Substitutions in a minibinder against dihydrofolate reductase

The target is dihydrofolate reductase, the enzyme that reduces dihydrofolate to tetrahydrofolate. The site spans two helical stretches and neighbouring loops, and combines hydrophobic side chains with charged and polar ones. The binder is a helical protein of 89 residues. All structures and binding effects described here are computed predictions rather than measurements.

Target sequence: MRIAIIAAIGKNRVIGKDGKLPWHISDDLKRFKRLTVGQAVLMGRKTWESLGQPLPNRRNIVITSSPIKDVECYPSINSALDALKDQAKVFIIGGAQVYAALFDQADELYLTFVDQEMEGDAYFPPFEDVLQRHFKVITREKHAGYEFLDYVRTT

Starting design: MEELRRQLEENTRTKEELMRRIEELVERDPKKLADILDLAILAVWRIRQGTRAAEGASPRTVREIIAEQRVILEIMRELLQEFKEALAQ

Predicted structure:
Amino acid sequence: MRIAIIAAIGKNRVIGKDGKLPWHISDDLKRFKRLTVGQAVLMGRKTWESLGQPLPNRRNIVITSSPIKDVECYPSINSALDALKDQAKVFIIGGAQVYAALFDQADELYLTFVDQEMEGDAYFPPFEDVLQRHFKVITREKHAGYEFLDYVRTT
Amino acid sequence: MEELRRQLEENTRTKEELMRRIEELVERDPKKLADILDLAILAVWRIRQGTRAAEGASPRTVREIIAEQRVILEIMRELLQEFKEALAQ
């Protein structure tokens, strides 16, 4: 089973002038859907609460010690990964604790780098050194104000 | 800060209204409109992430979050409009 991380990472958040920011956000949503549809998605409890309902046409899996009715839940990441052993791929969709726990195990990274300064709050794990040493860029889509970068782990 | 909290609440209420309208239309033809529902769910998720990020954030950051949420609400209005046009087809 391959472990894929999908995340958006920025520096600062700047509200763009009319029209430009809607295109950026729309492209990000469409990419997220395109990459994850038909796959398993794994998330923490807080990410599930912000999502509010399952993503259609995906196997939705939540890490939580307090099971949720009608939702596939596991009390730990290891128990979730064990249940996913027959899946070809699982996408890690957040939050920060799940990203941090699985970053060293990820085979693929699907990152959105937003070319805007953002005030810090939750952080993606320190990644620049790891990307340079252990990952290769497979696909790069550069857009005004952001870019999508797909990485595959090398040895 | 109290005015910013009111604006965040207004964005949340508008999000709920737009999502309710989208879900009602999708229930009439779930297979045909599953893509619109999928994108709407992702848009709501981004708005809720912003609301959580606003907790304890500086007024500057809260203003940026509010403005971003309003952009996402416009995307939801566009999804709703595309759906209505497809049905009027």

The starting design meets the target mainly through helix 2. There, Leu42 and Trp45 lie against hydrophobic target residues, while Asp35, Asp38 and Arg46 form salt bridges with the target's Lys33, Arg58 and Asp28, respectively. Helix 3 adds Val71 and Ile75 beside target Ile25. Each candidate is made from, and compared with, the best design so far.

1. A43G is predicted to be damaging. Ala43, in binder helix 2, only grazes target Leu29, yet the glycine variant cannot be placed on the target with confidence. So marginal a contact hardly explains the result. Glycine favors helices much less than alanine does, and may loosen the helix that carries most of the interface. The starting design is retained.

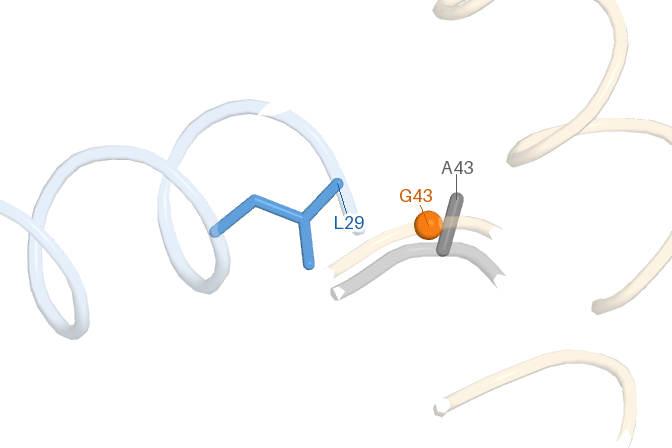
A43G is shown beside target Leu29, with the old side chain in gray, the new one in orange and the target in blue. Throughout, dashed lines are the polar contacts of just the one model drawn; only those that persist from model to model count as bonds in the text.

2. With D38E/W45M, computed binding goes down. In helix 2, Asp38 rests against target Lys33 and Pro56 and pairs with Arg58, while Trp45 contacts target Phe32, Ser50, Leu51 and Ile93 and hydrogen-bonds to Ser50. The variant has no reliable bound arrangement. Glutamate keeps the charge but extends it by one carbon, and methionine lacks the broad indole ring, so either could spoil the fit. Neither is kept.

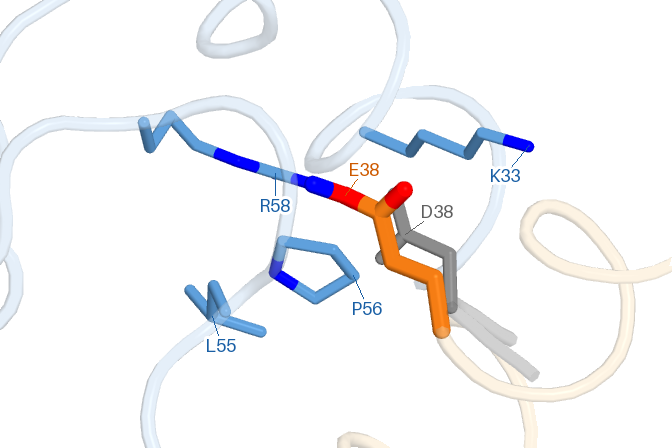
D38E is shown with target Lys33, Leu55, Pro56 and Arg58.

3. R48N raises computed binding. Arg48, in helix 2, donates a hydrogen bond to the backbone of target Leu51. Asn48 instead bonds to the backbone of target Ser50 and also sits against that residue. A short amide may suit this close approach because it has less flexibility to lose than arginine. This candidate becomes the best design so far.

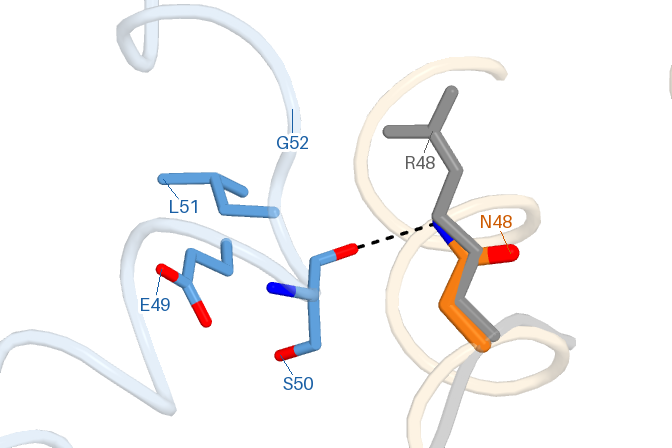
R48N is shown with target Glu49, Ser50, Leu51 and Gly52.

4. The helix 3 pair E64Q/I75Y is predicted to be advantageous. Tyr75 keeps the contacts of Ile75 with target Ile25 and Ser26 and extends to Leu29. Glu64 has no persistent partner, whereas Gln64 lightly brushes target Glu117. The aromatic ring plausibly covers more hydrophobic surface, and the amide removes a negative charge near an acidic residue, but their contributions cannot be separated. Both are carried forward.

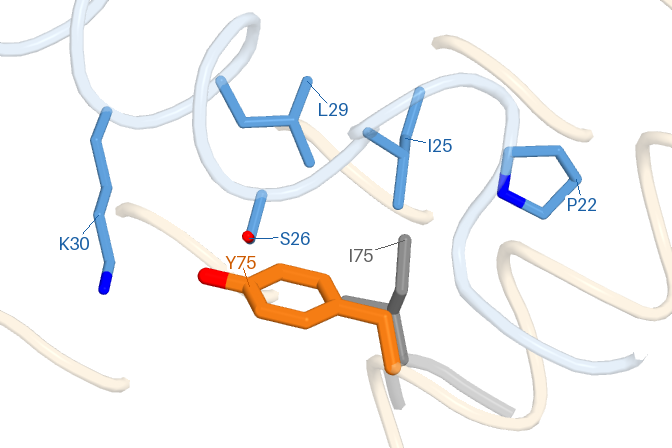
I75Y is shown with target Pro22, Ile25, Ser26, Leu29 and Lys30.

5. Q64R/E68R leaves computed binding about the same. In helix 3, Arg64 makes only the glancing contact with target Glu117 that glutamine does. Arg68 reaches target Trp23, where Glu68 has no lasting contact. Neither this added contact nor the more positive charge yields an evident net benefit, and the pair is not adopted.

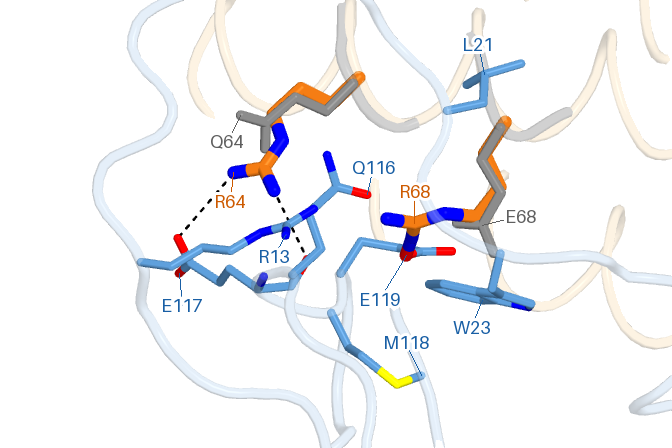
Q64R/E68R is shown with target Arg13, Leu21, Trp23, Gln116, Glu117, Met118 and Glu119.

6. Computed binding goes down with Q49F. Binder Gln49, in helix 2, lies just within reach of target Ser50, while the phenylalanine leans on target Lys17 instead. A ring without hydrogen-bonding groups may be poorly suited to these polar surroundings, even though it finds a contact. The best design so far is unchanged.

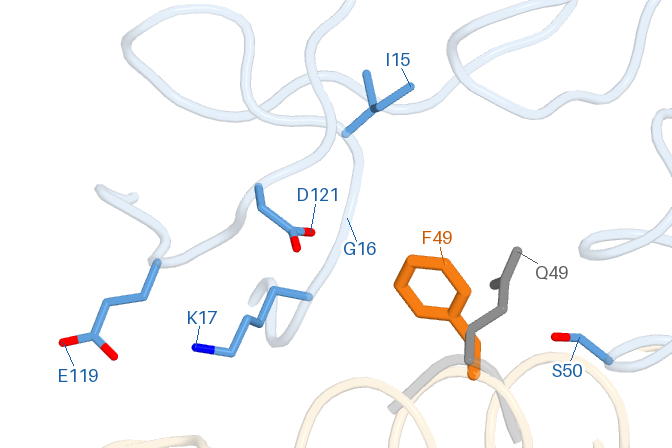
Q49F is shown with target Ile15, Gly16, Lys17, Ser50, Glu119 and Asp121.

7. A67E is predicted to be tolerated, with no appreciable change. Neither alanine nor glutamate at this helix 3 position holds a contact with the target, so the added carboxylate probably remains in solvent. The substitution is not carried forward.

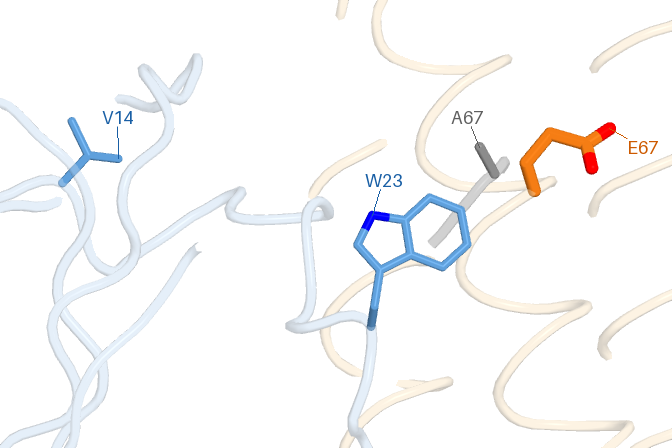
A67E is shown with target Val14 and Trp23.

8. L42R is predicted to be severely damaging. Leu42 lies in the middle of the binding face of helix 2, among target Leu29, Phe32, Lys33 and Leu55. With arginine there, no dependable complex emerges. The likely cause is the cost of burying a charge among hydrophobic side chains, made worse by the nearby positive charge of target Lys33. The binder keeps Leu42.

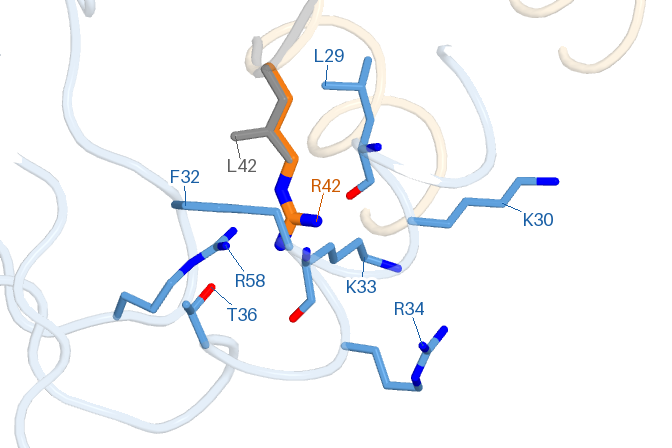
L42R, laid onto the earlier design's pose, is shown with target Leu29, Lys30, Phe32, Lys33, Arg34, Thr36 and Arg58.

9. With L39M/V71A, computed binding holds level. Met39, in helix 2, covers the same target residues as leucine: Leu29, Lys30 and Lys33. In helix 3, Val71 skims target Leu21 and Ile25, and alanine skims only Leu21. Elsewhere, the salt bridge between binder Arg52 and target Glu49 disappears. A similar hydrophobic side chain and a trimmed peripheral one apparently preserve what matters, but neither is adopted.

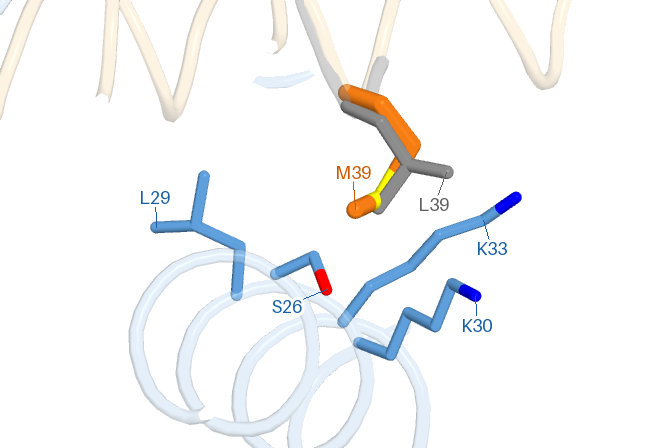
L39M is shown with target Ser26, Leu29, Lys30 and Lys33.

10. R52G/Y75R sends computed binding sharply down. Gly52, in helix 2, gives up the salt bridge to target Glu49. In helix 3, Arg75 loses the tyrosine's contacts with target Ile25, Ser26 and Leu29 and puts a positive charge near target Lys30. The binder shifts, and its Glu55 gains a backbone hydrogen bond with target Lys17. Candidate 9 loses the same salt bridge without a net penalty, which points toward lost packing and repulsion at position 75, although glycine may also weaken helix 2. Both substitutions are discarded.

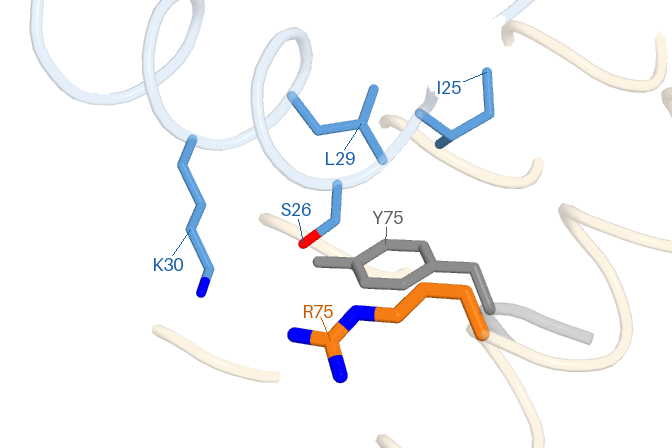
Y75R is shown with target Ile25, Ser26, Leu29 and Lys30.

11. Computed binding goes up with L37Y/Q49E, both in helix 2. Leu37 has no regular target contact, but the longer tyrosine forms a hydrogen bond with target Gln53. Binder Glu49 turns the glutamine's faint contact with target Ser50 into close packing and a hydrogen bond. The salt bridge from binder Arg52 to the target's own Glu49 is again lost. The new polar contacts appear to outweigh that loss, though neither substitution can be credited alone. This candidate is now the best design so far.

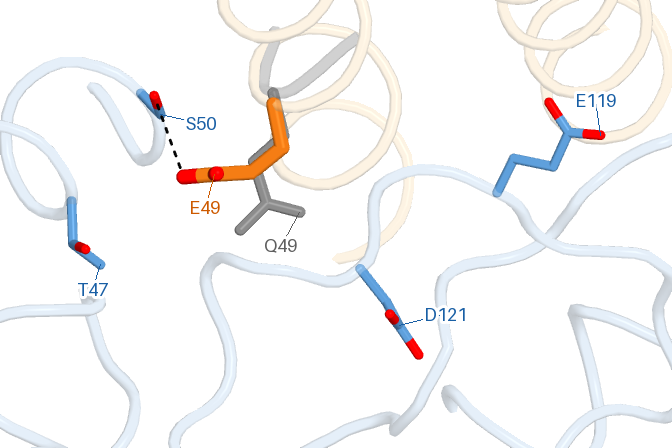
Q49E is shown with target Thr47, Ser50, Glu119 and Asp121.

12. E27A makes essentially no difference to computed binding. The position lies in binder helix 1, away from the interface, and neither side chain engages the target, which is consistent with the neutral result. Glu27 stays.

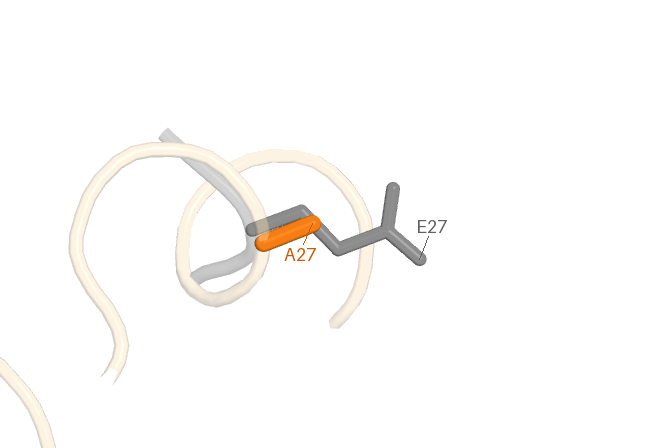
E27A is shown, with no target residue close enough to be drawn.

13. W45Y/E68G is predicted to be damaging. In helix 2, Trp45 spans target Phe32, Thr47, Ser50, Leu51 and Ile93, whereas tyrosine no longer reaches Phe32 or Ile93. In helix 3, Gly68 forms a backbone-to-backbone hydrogen bond with target Gly19 that Glu68 lacks. The binder moves on the site, and its Gln64 loses the contact it makes with target Arg13 in the best design so far. The smaller ring probably fills the hydrophobic site less well, but an effect of glycine on helix 3 cannot be excluded. The pair is dropped.

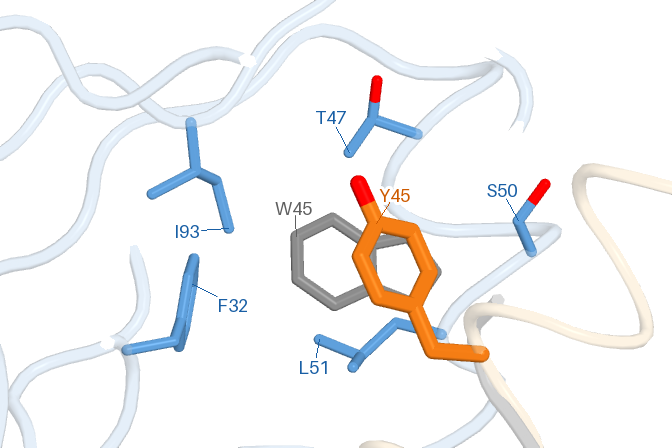
W45Y is shown with target Phe32, Thr47, Ser50, Leu51 and Ile93.

14. L39S/Q64E lowers computed binding. In helix 2, Ser39 exchanges leucine's packing against target Leu29, Lys30 and Lys33 for a hydrogen bond to Lys33. Binder Asp35 likewise stops packing against that lysine and gains a backbone hydrogen bond with it. In helix 3, Glu64 loses the glutamine's contact with target Arg13, despite their opposite charges. Exposed hydrogen bonds may be poor compensation for nonpolar packing, although the return to glutamate at position 64 could also contribute. Neither substitution is retained.

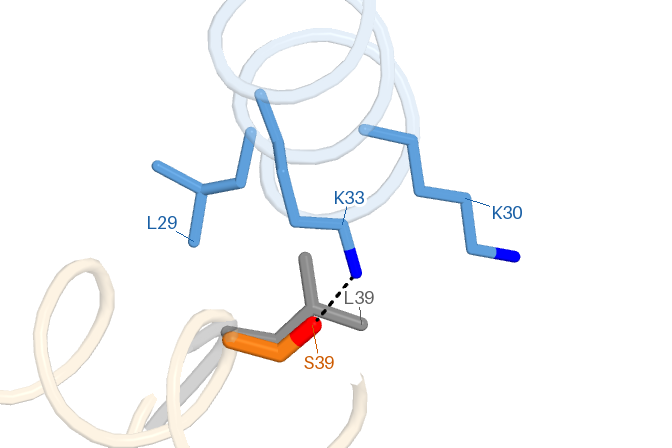
L39S is shown with target Leu29, Lys30 and Lys33.

15. Q64M is predicted to be tolerated, without a gain. Methionine lies against target Asn12 in place of the glutamine's contact with Arg13. This helix 3 position seems able to trade one loop contact for another at little cost. The binder keeps Gln64.

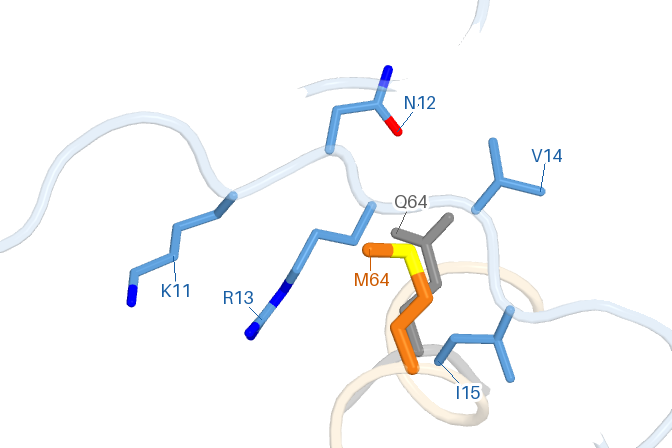
Q64M is shown with target Lys11, Asn12, Arg13, Val14 and Ile15.

16. Computed binding is about unchanged by A67V. Alanine at this helix 3 position has no consistent target contact, and valine only just reaches target Gly19 and Leu21. The added surface is probably too small to matter, and the substitution is not taken up.

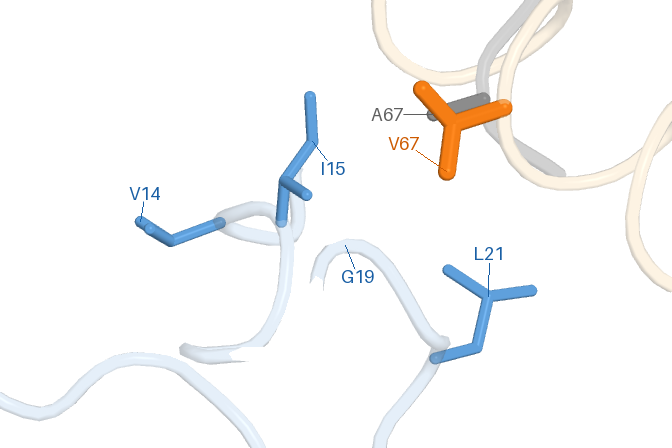
A67V is shown with target Val14, Ile15, Gly19 and Leu21.

The best design overall is candidate 11, which carries L37Y/R48N/Q49E/E64Q/I75Y relative to the start. Its computed binding is far better than that of the starting design, and its interface is predicted with confidence.

Final design: MEELRRQLEENTRTKEELMRRIEELVERDPKKLADIYDLAILAVWRINEGTRAAEGASPRTVRQIIAEQRVILEYMRELLQEFKEALAQ

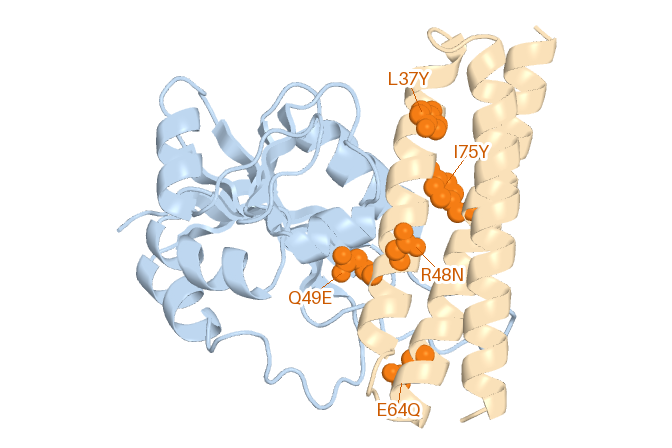
The final complex is shown with the target in pale blue, the binder in pale orange and the side chains that differ from the start as orange spheres.

The predictions favor a binder with a hydrophobic stripe along helix 2. Leu42 sits among target Leu29, Phe32 and Leu55, the large ring of Trp45 reaches target Phe32 and Ile93, and leucine or methionine at position 39 covers target Leu29, Lys30 and Lys33. Binder Asp35, Asp38 and Arg46 flank this stripe with salt bridges, and Ile41 lies against target Gln53 and Pro56, although none of these four is varied alone. Around target Ser50, the favored binder residues are hydrogen-bonding ones, Asn48 and Glu49. Tyrosines at binder positions 37 and 75 extend the interface to target Gln53 and Leu29, respectively, but like Glu49 each is supported only as part of a pair.

The predictions disfavor arginine at binder position 42, glycine at 43 and phenylalanine at 49. Paired substitutions also argue against a smaller side chain at 45, serine at 39 and a positive charge at 75, near target Lys30. Binder positions 27 and 67 accept the substitutions tried, and position 64 accommodates glutamine, methionine or arginine, with no predicted advantage among them.